The target is an XRE family transcriptional regulator from Bacillales.

Target sequence: MSNIVEEHRKKLEKSQEEIATHLGISRQHYNAIENNRSKPSVELAKALAEVLGISWTIFFDNEVNT

Starting binder: MSESEKEIKKLAEEILEHLEEIAKYGGKEELEEVAEEVKGSPSVEDLELAREIFRELREEVKRRGGSPSTRRMIRNVARSVKEELRAKRQ

Structure prediction before any mutation:
Amino acid sequence: MSNIVEEHRKKLEKSQEEIATHLGISRQHYNAIENNRSKPSVELAKALAEVLGISWTIFFDNEVNT
Amino acid sequence: MSESEKEIKKLAEEILEHLEEIAKYGGKEELEEVAEEVKGSPSVEDLELAREIFRELREEVKRRGGSPSTRRMIRNVARSVKEELRAKRQ
Repeated sequence: MSNIVEEHRKKLEKSQEEIATHLGISRQHYNAIENNRSKPSVELAKALAEVLGISWTIFFDNEVNT
Repeated sequence: MSESEKEIKKLAEEILEHLEEIAKYGGKEELEEVAEEVKGSPSVEDLELAREIFRELREEVKRRGGSPSTRRMIRNVARSVKEELRAKRQ
């Protein structure tokens, strides 16, 4: 399993849209973060981590996919 | 020196200490850029957030130990915080 963010979202049985709306960002922005095409601000990463039940540092482990 | 100026100086000093310790594991250049932003930031709120972020990063870096992935994480976080601090000063 290479996408821990997607895995945890699916455990919550939430769509990308539902999480994006909860956090006040666009679904497209959330999709880019989940698929490692964009890095969130640390503030956003901490909010995502709280909802998803993961460490915020996970969002900074990898190079951005192009 | 006003009370606000003393609080800002204390927060900045705490952040710089964290950055120095993290730099032992990597990302020194990126962390120095954050240090410059911290020294120029007037907002107590921005410094309080940065202090928490780098305290937590320092703990995570110690848990992971020195490695290429740890250095990459440090660089990524430092760049993000630098950009955030710059954006807030506009």

All structures and binding effects here were computed, not measured.

## Design 1

E52Q+S80V+E84R changed binder residues that grazed target K46 (E52), brushed target P40, S41, V42 and F60 (S80), and sat near the like-charged target E43 (E84). For binding, the set was predicted to be very harmful. No reliable complex emerged, so contacts could not explain why. The starting binder remained the baseline.

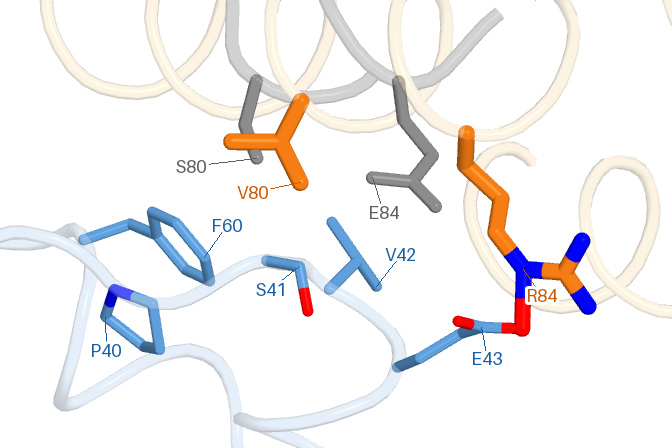
S80V and E84R near target P40, S41, V42, E43 and F60, with old side chains gray, new ones orange and target residues blue. Here and below, any dashes link polar atoms that lie close in one sampled model; a bond that most other predictions lack is treated as absent in the text.

## Design 2

Next came I53T+V61A. Binder I53 lay against target V42 and W56, while V61 had no steady contact. This binder was predicted to bind more strongly and became the baseline. T53 kept those contacts and hydrogen-bonded to target K46, although binder R64 lost its hydrogen bond to target T57. Threonine probably suited this spot by offering both a methyl and a hydroxyl, but it was never tested alone.

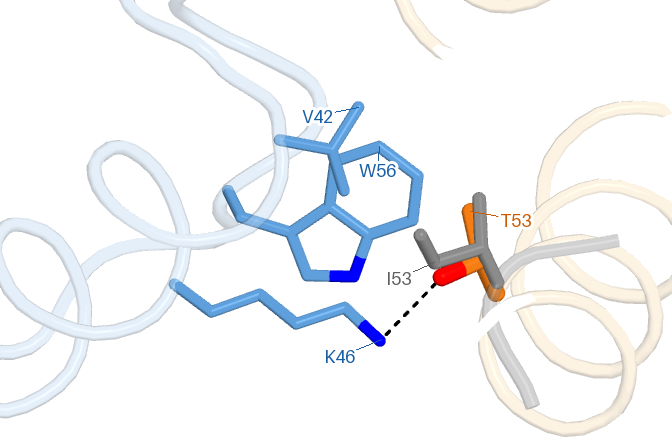
I53T with target V42, K46 and W56.

## Design 3

S41T+G66K+S80A altered two binder loop residues without steady target contacts, plus the lightly touching S80. Here the mutations raised predicted binding and were carried forward. The loop residues stayed uninvolved, A80 grazed target V42 and F60, and binder E84 now rested on V42. Alanine may have suited these nonpolar neighbors and steadied the helix.

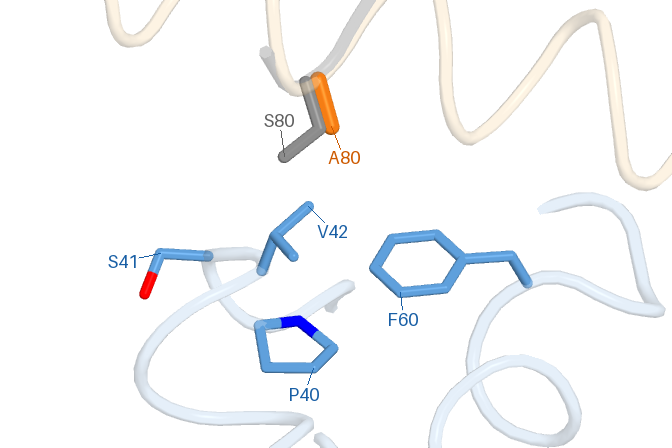
S80A with target P40, S41, V42 and F60.

## Design 4

E56F+N76D replaced binder E56, which salt-bridged target K46 and both touched and hydrogen-bonded to W56, and N76, which met target K39 and F60 and bonded to the F60 and N62 backbone. The pair presumably left the binder far inferior to the baseline in predicted binding. F56 leaned on target W56 and T57 without polar bonds, and D76 only skimmed K39 and F60. Neither side chain can donate a hydrogen bond, which likely mattered.

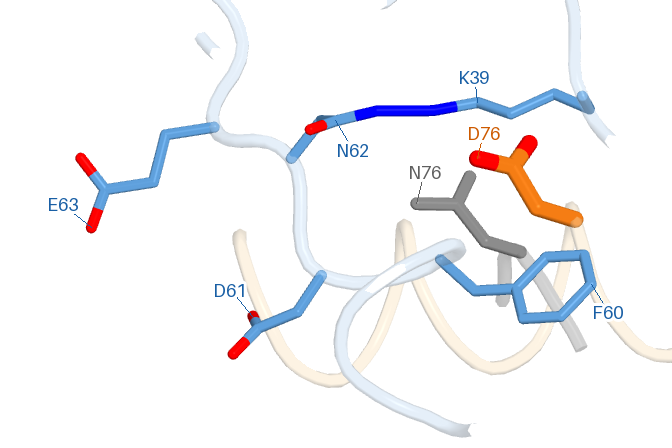
N76D with target K39, F60, D61, N62 and E63.

## Design 5

In E60N+R64I+R72K, binder E60 had touched target T57, R64 had salt-bridged D61, and R72 had bonded to the D61 backbone while lying along N62 and E63. The combination was very harmful to modelled binding. N60 gained a hydrogen bond to T57, but I64 lost contact and K72 retained only E63. Losing the arginines' hold on D61 probably outweighed the gain.

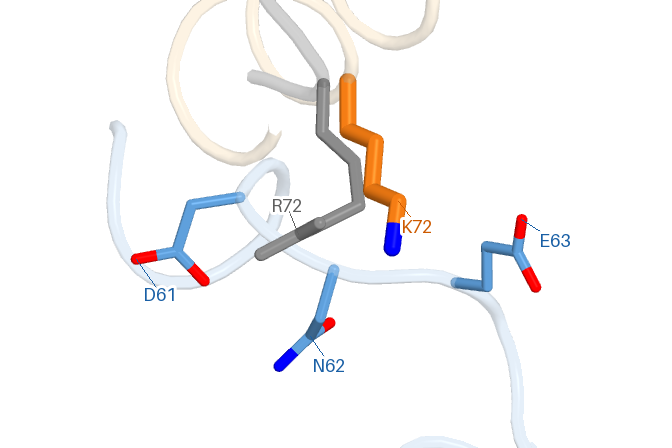
R72K with target D61, N62 and E63.

## Design 6

L49N+R79Y changed binder residues that only brushed target E43 and E63, respectively. This binder was expected to bind about as strongly as the baseline, which stayed in place. N49 grazed target K46 and Y79 had no steady contact, suggesting that these edge positions contributed little.

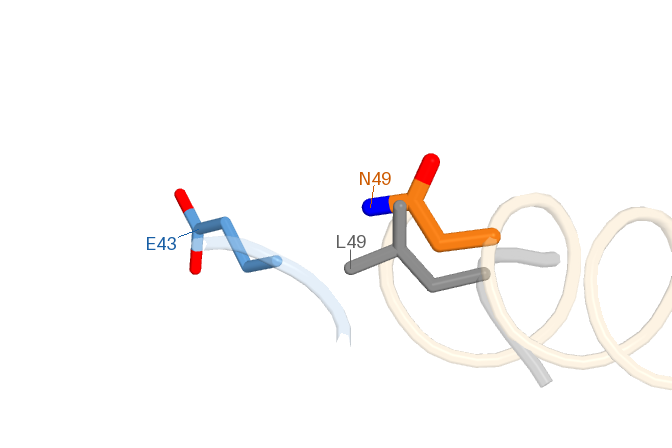
L49N with target E43.

## Design 7

A12I+V81M combined binder A12, in helix 1 without steady target contact, and V81, which just reached target V42. Here predicted binding rose, and both mutations joined the baseline. M81 settled against V42, and binder E84 gained a hydrogen bond to the target E43 backbone. The longer nonpolar side chain plausibly filled a gap, though I12 could have helped indirectly.

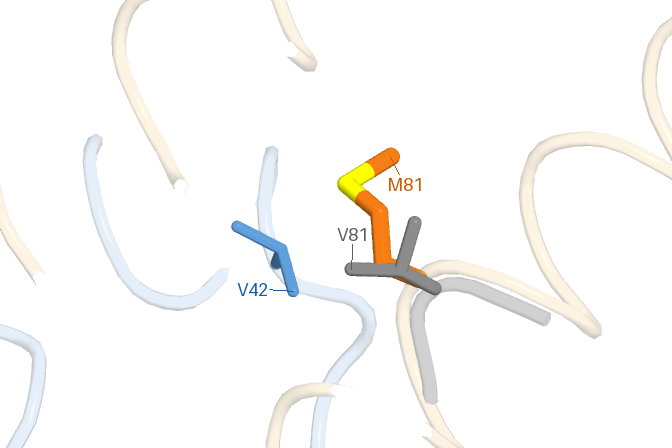
V81M with target V42.

## Design 8

A80V+E84K replaced binder A80, now against target F60, and E84, which touched target S41 and V42 and bonded to the V42 and E43 backbone despite E43's like charge. In predicted binding, this made the binder far inferior. V80 met S41 and F60. K84 salt-bridged E43, but the backbone bonds vanished, as did binder K88's bridge to E43. Accepting backbone hydrogen bonds seemingly mattered more than matching charge, although valine may also have crowded the site.

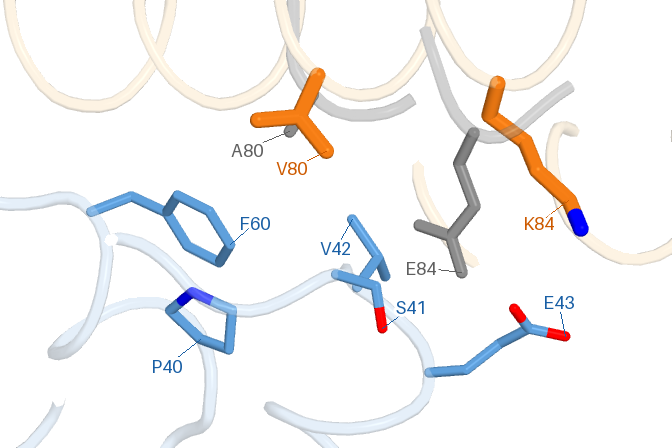
E84K and A80V with target P40, S41, V42, E43 and F60.

## Design 9

R64W+V77A changed the binder's salt bridge to target D61 and its valine against target W56 and F60. The predicted effect on binding was very harmful. W64 lay on D61 without a charge pair, and A77 still touched both rings. The lost bridge and thinner nonpolar cover were plausible causes, despite new contacts elsewhere.

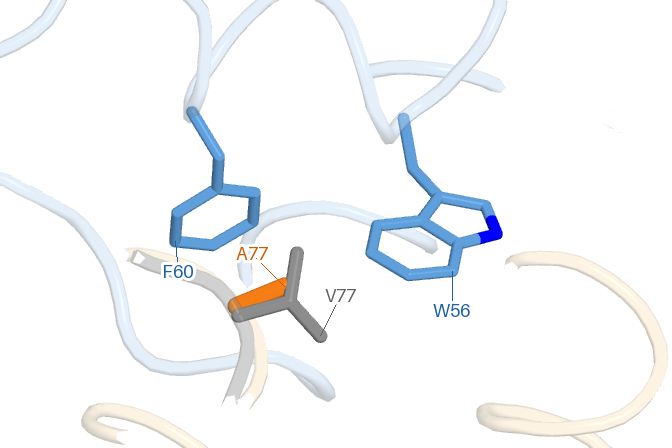
V77A with target W56 and F60.

## Design 10

E60Q+M81N was evaluated next, at binder residues resting on target T57 and V42, respectively. It was predicted to bind much more weakly than the baseline. Q60 kept its contact, whereas N81 hardly reached V42. A short polar amide was probably a poor partner for valine, though the lost charge at 60 may have contributed.

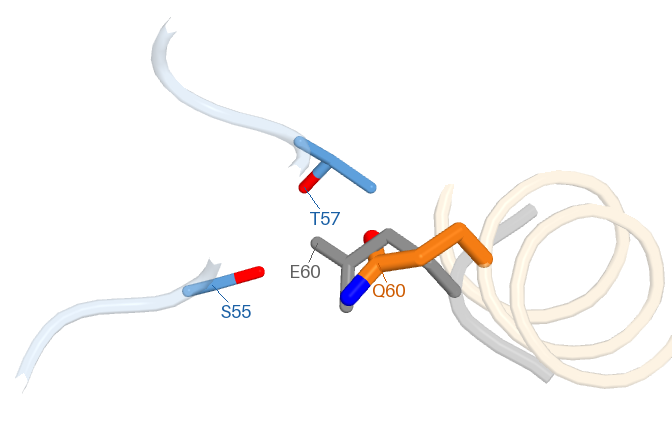
E60Q with target S55 and T57.

## Design 11

E60Q+R64Q+N76F altered binder contacts with target T57, D61 and F60, respectively. Here modelled binding fell. Q60 still touched T57, Q64 only grazed D61, and F76 lay against target K39 and F60 without the backbone bond. Binder R72 also lost its bond to D61. Added nonpolar contact apparently could not replace these polar links.

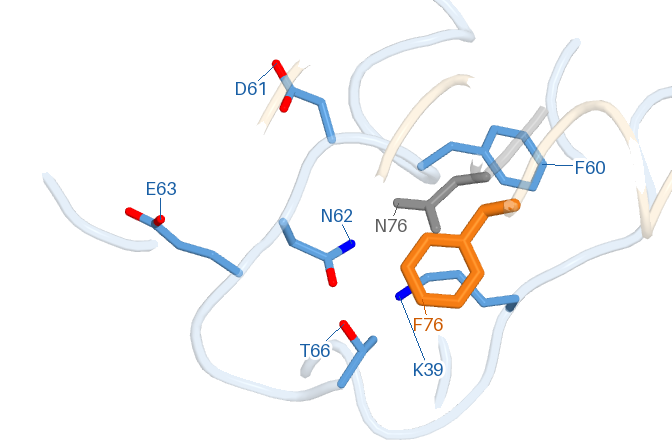
N76F with target K39, F60, D61, N62, E63 and T66.

## Design 12

R72P+V77M+E84A replaced binder R72 (bonded to the target D61 backbone), V77 (against target W56 and F60) and E84 (bonded to the target V42 and E43 backbone). The predictions put this binder far below the baseline. No trustworthy complex was obtained. Proline may have disrupted helix 4, and alanine cannot make glutamate's hydrogen bonds.

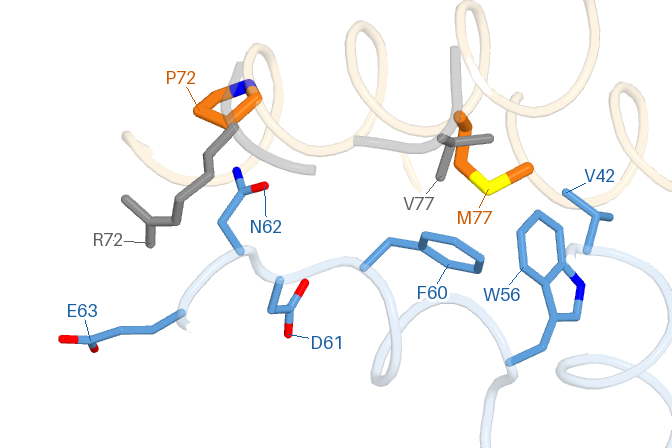
V77M and R72P with target V42, W56, F60, D61, N62 and E63.

## Design 13

T53E+E60R changed binder T53, which met target V42, K46 and W56, and E60, which touched target T57. For binding, the pair was computed to be very harmful. The model could not place the binder with confidence. A charge against V42 and W56 may have been costly, but no contacts were available to check this.

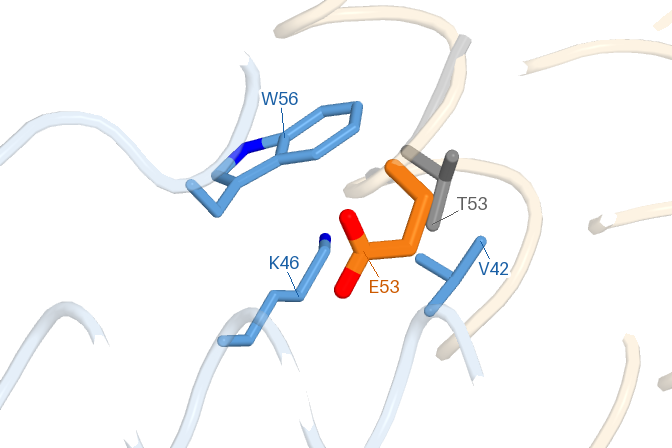
T53E laid onto the earlier design's pose, with target V42, K46 and W56.

## Design 14

E56L+M73F+E84Q involved binder E56 (bonded to target K46 and W56), M73 (against target T57) and E84 (bonded to the target backbone). Predicted binding was much weaker than the baseline's. F73 added target F60, and Q84 kept the backbone bonds but lost its V42 packing. L56 only skimmed K46 and W56, and binder T53 slipped off W56, making position 56 the likeliest cause.

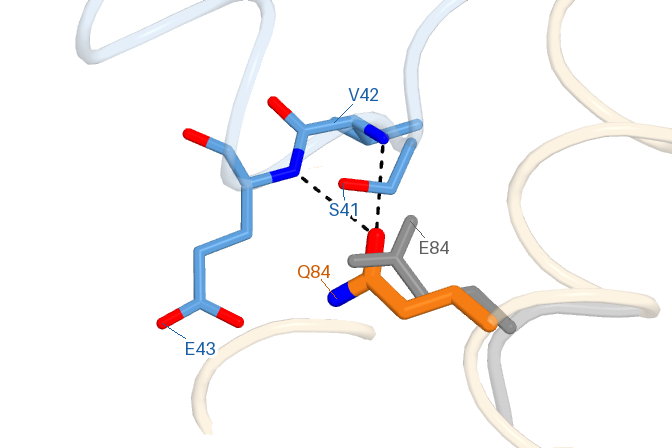
E84Q with target S41, V42 and E43.

## Design 15

E56D+R64Y changed the binder residues salt-bridged to target K46 and D61, respectively. Here expected binding dropped sharply. D56 still bonded to target W56 but lost K46, which paired with binder E52 instead, and Y64 had no steady contact. Aspartate seemed too short to serve both partners, although losing R64 could also explain the drop.

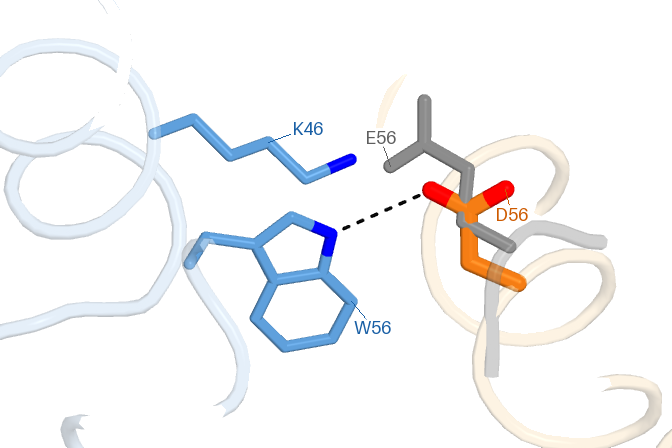
E56D with target K46 and W56.

## Design 16

E60Y+R64K+E84D revisited the binder's contacts with target T57, D61 and the V42 and E43 backbone. In modelled binding, the result was far inferior to the baseline. Y60 still touched T57 and D84 kept its backbone bonds, but K64 lost D61. Positive charge alone was apparently insufficient at 64, though the other mutations may have shared the cost.

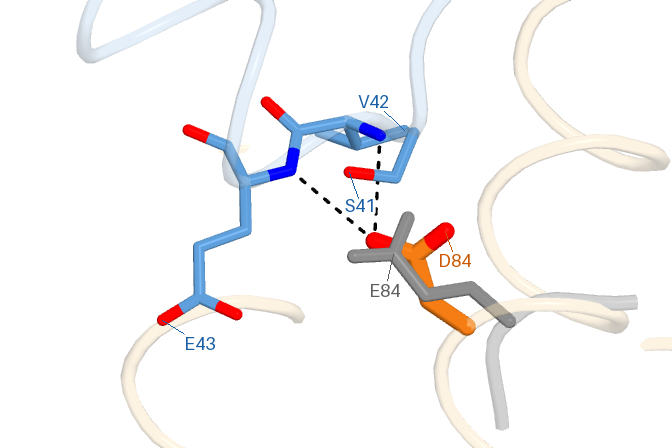
E84D with target S41, V42 and E43.

## Design 17

E56R+R64L+E84P replaced the binder's partners for target K46 and W56, for D61, and for the V42 and E43 backbone. The set was predicted to be very harmful to binding, and no dependable complex resulted. Arginine may have repelled K46, leucine cannot form a salt bridge, and proline probably strained helix 4.

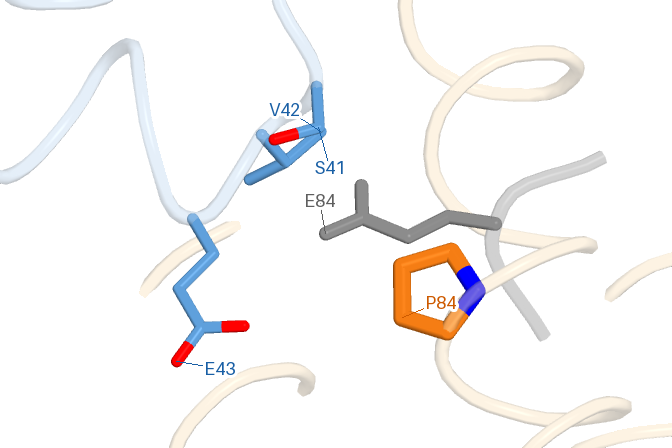
E84P with target S41, V42 and E43.

## What the target wants

Design 7 was the best overall, carrying A12I+S41T+I53T+V61A+G66K+S80A+V81M. Its predicted binding was far better than the starting binder's, with a confidently modelled interface.

Final binder: MSESEKEIKKLIEEILEHLEEIAKYGGKEELEEVAEEVKGTPSVEDLELARETFRELREEAKRRGKSPSTRRMIRNVARAMKEELRAKRQ

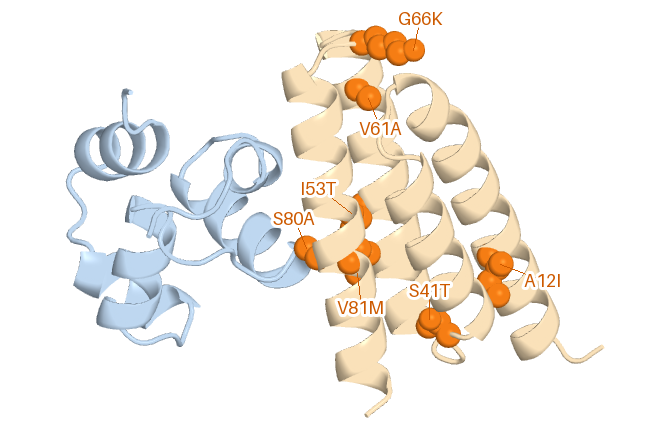
The final complex, with the target pale blue, the binder pale orange and side chains that differ from the start as orange spheres.

The predictions favor covering target V42, W56 and F60 with binder helices 3 and 4, using compact V77 and A80, a longer nonpolar M81, and T53, whose hydroxyl also reaches target K46. Binder M73 and E60 rest on target T57.

Around that patch, they favor polar side chains with the right reach. Binder E56 engages target K46 and W56, while R64 and K88 pair with target D61 and E43. Binder R72 and N76 bond to the target backbone at D61 and F60, and E84 accepts backbone hydrogen bonds from V42 and E43.

They argue against replacing E56 or R64, even conservatively, and against a positive charge at 84, valine at 80, a short polar residue at 81 or proline in helix 4. Binder positions 49 and 79 looked tolerant. Every design combined mutations, so each single-position preference remains an inference.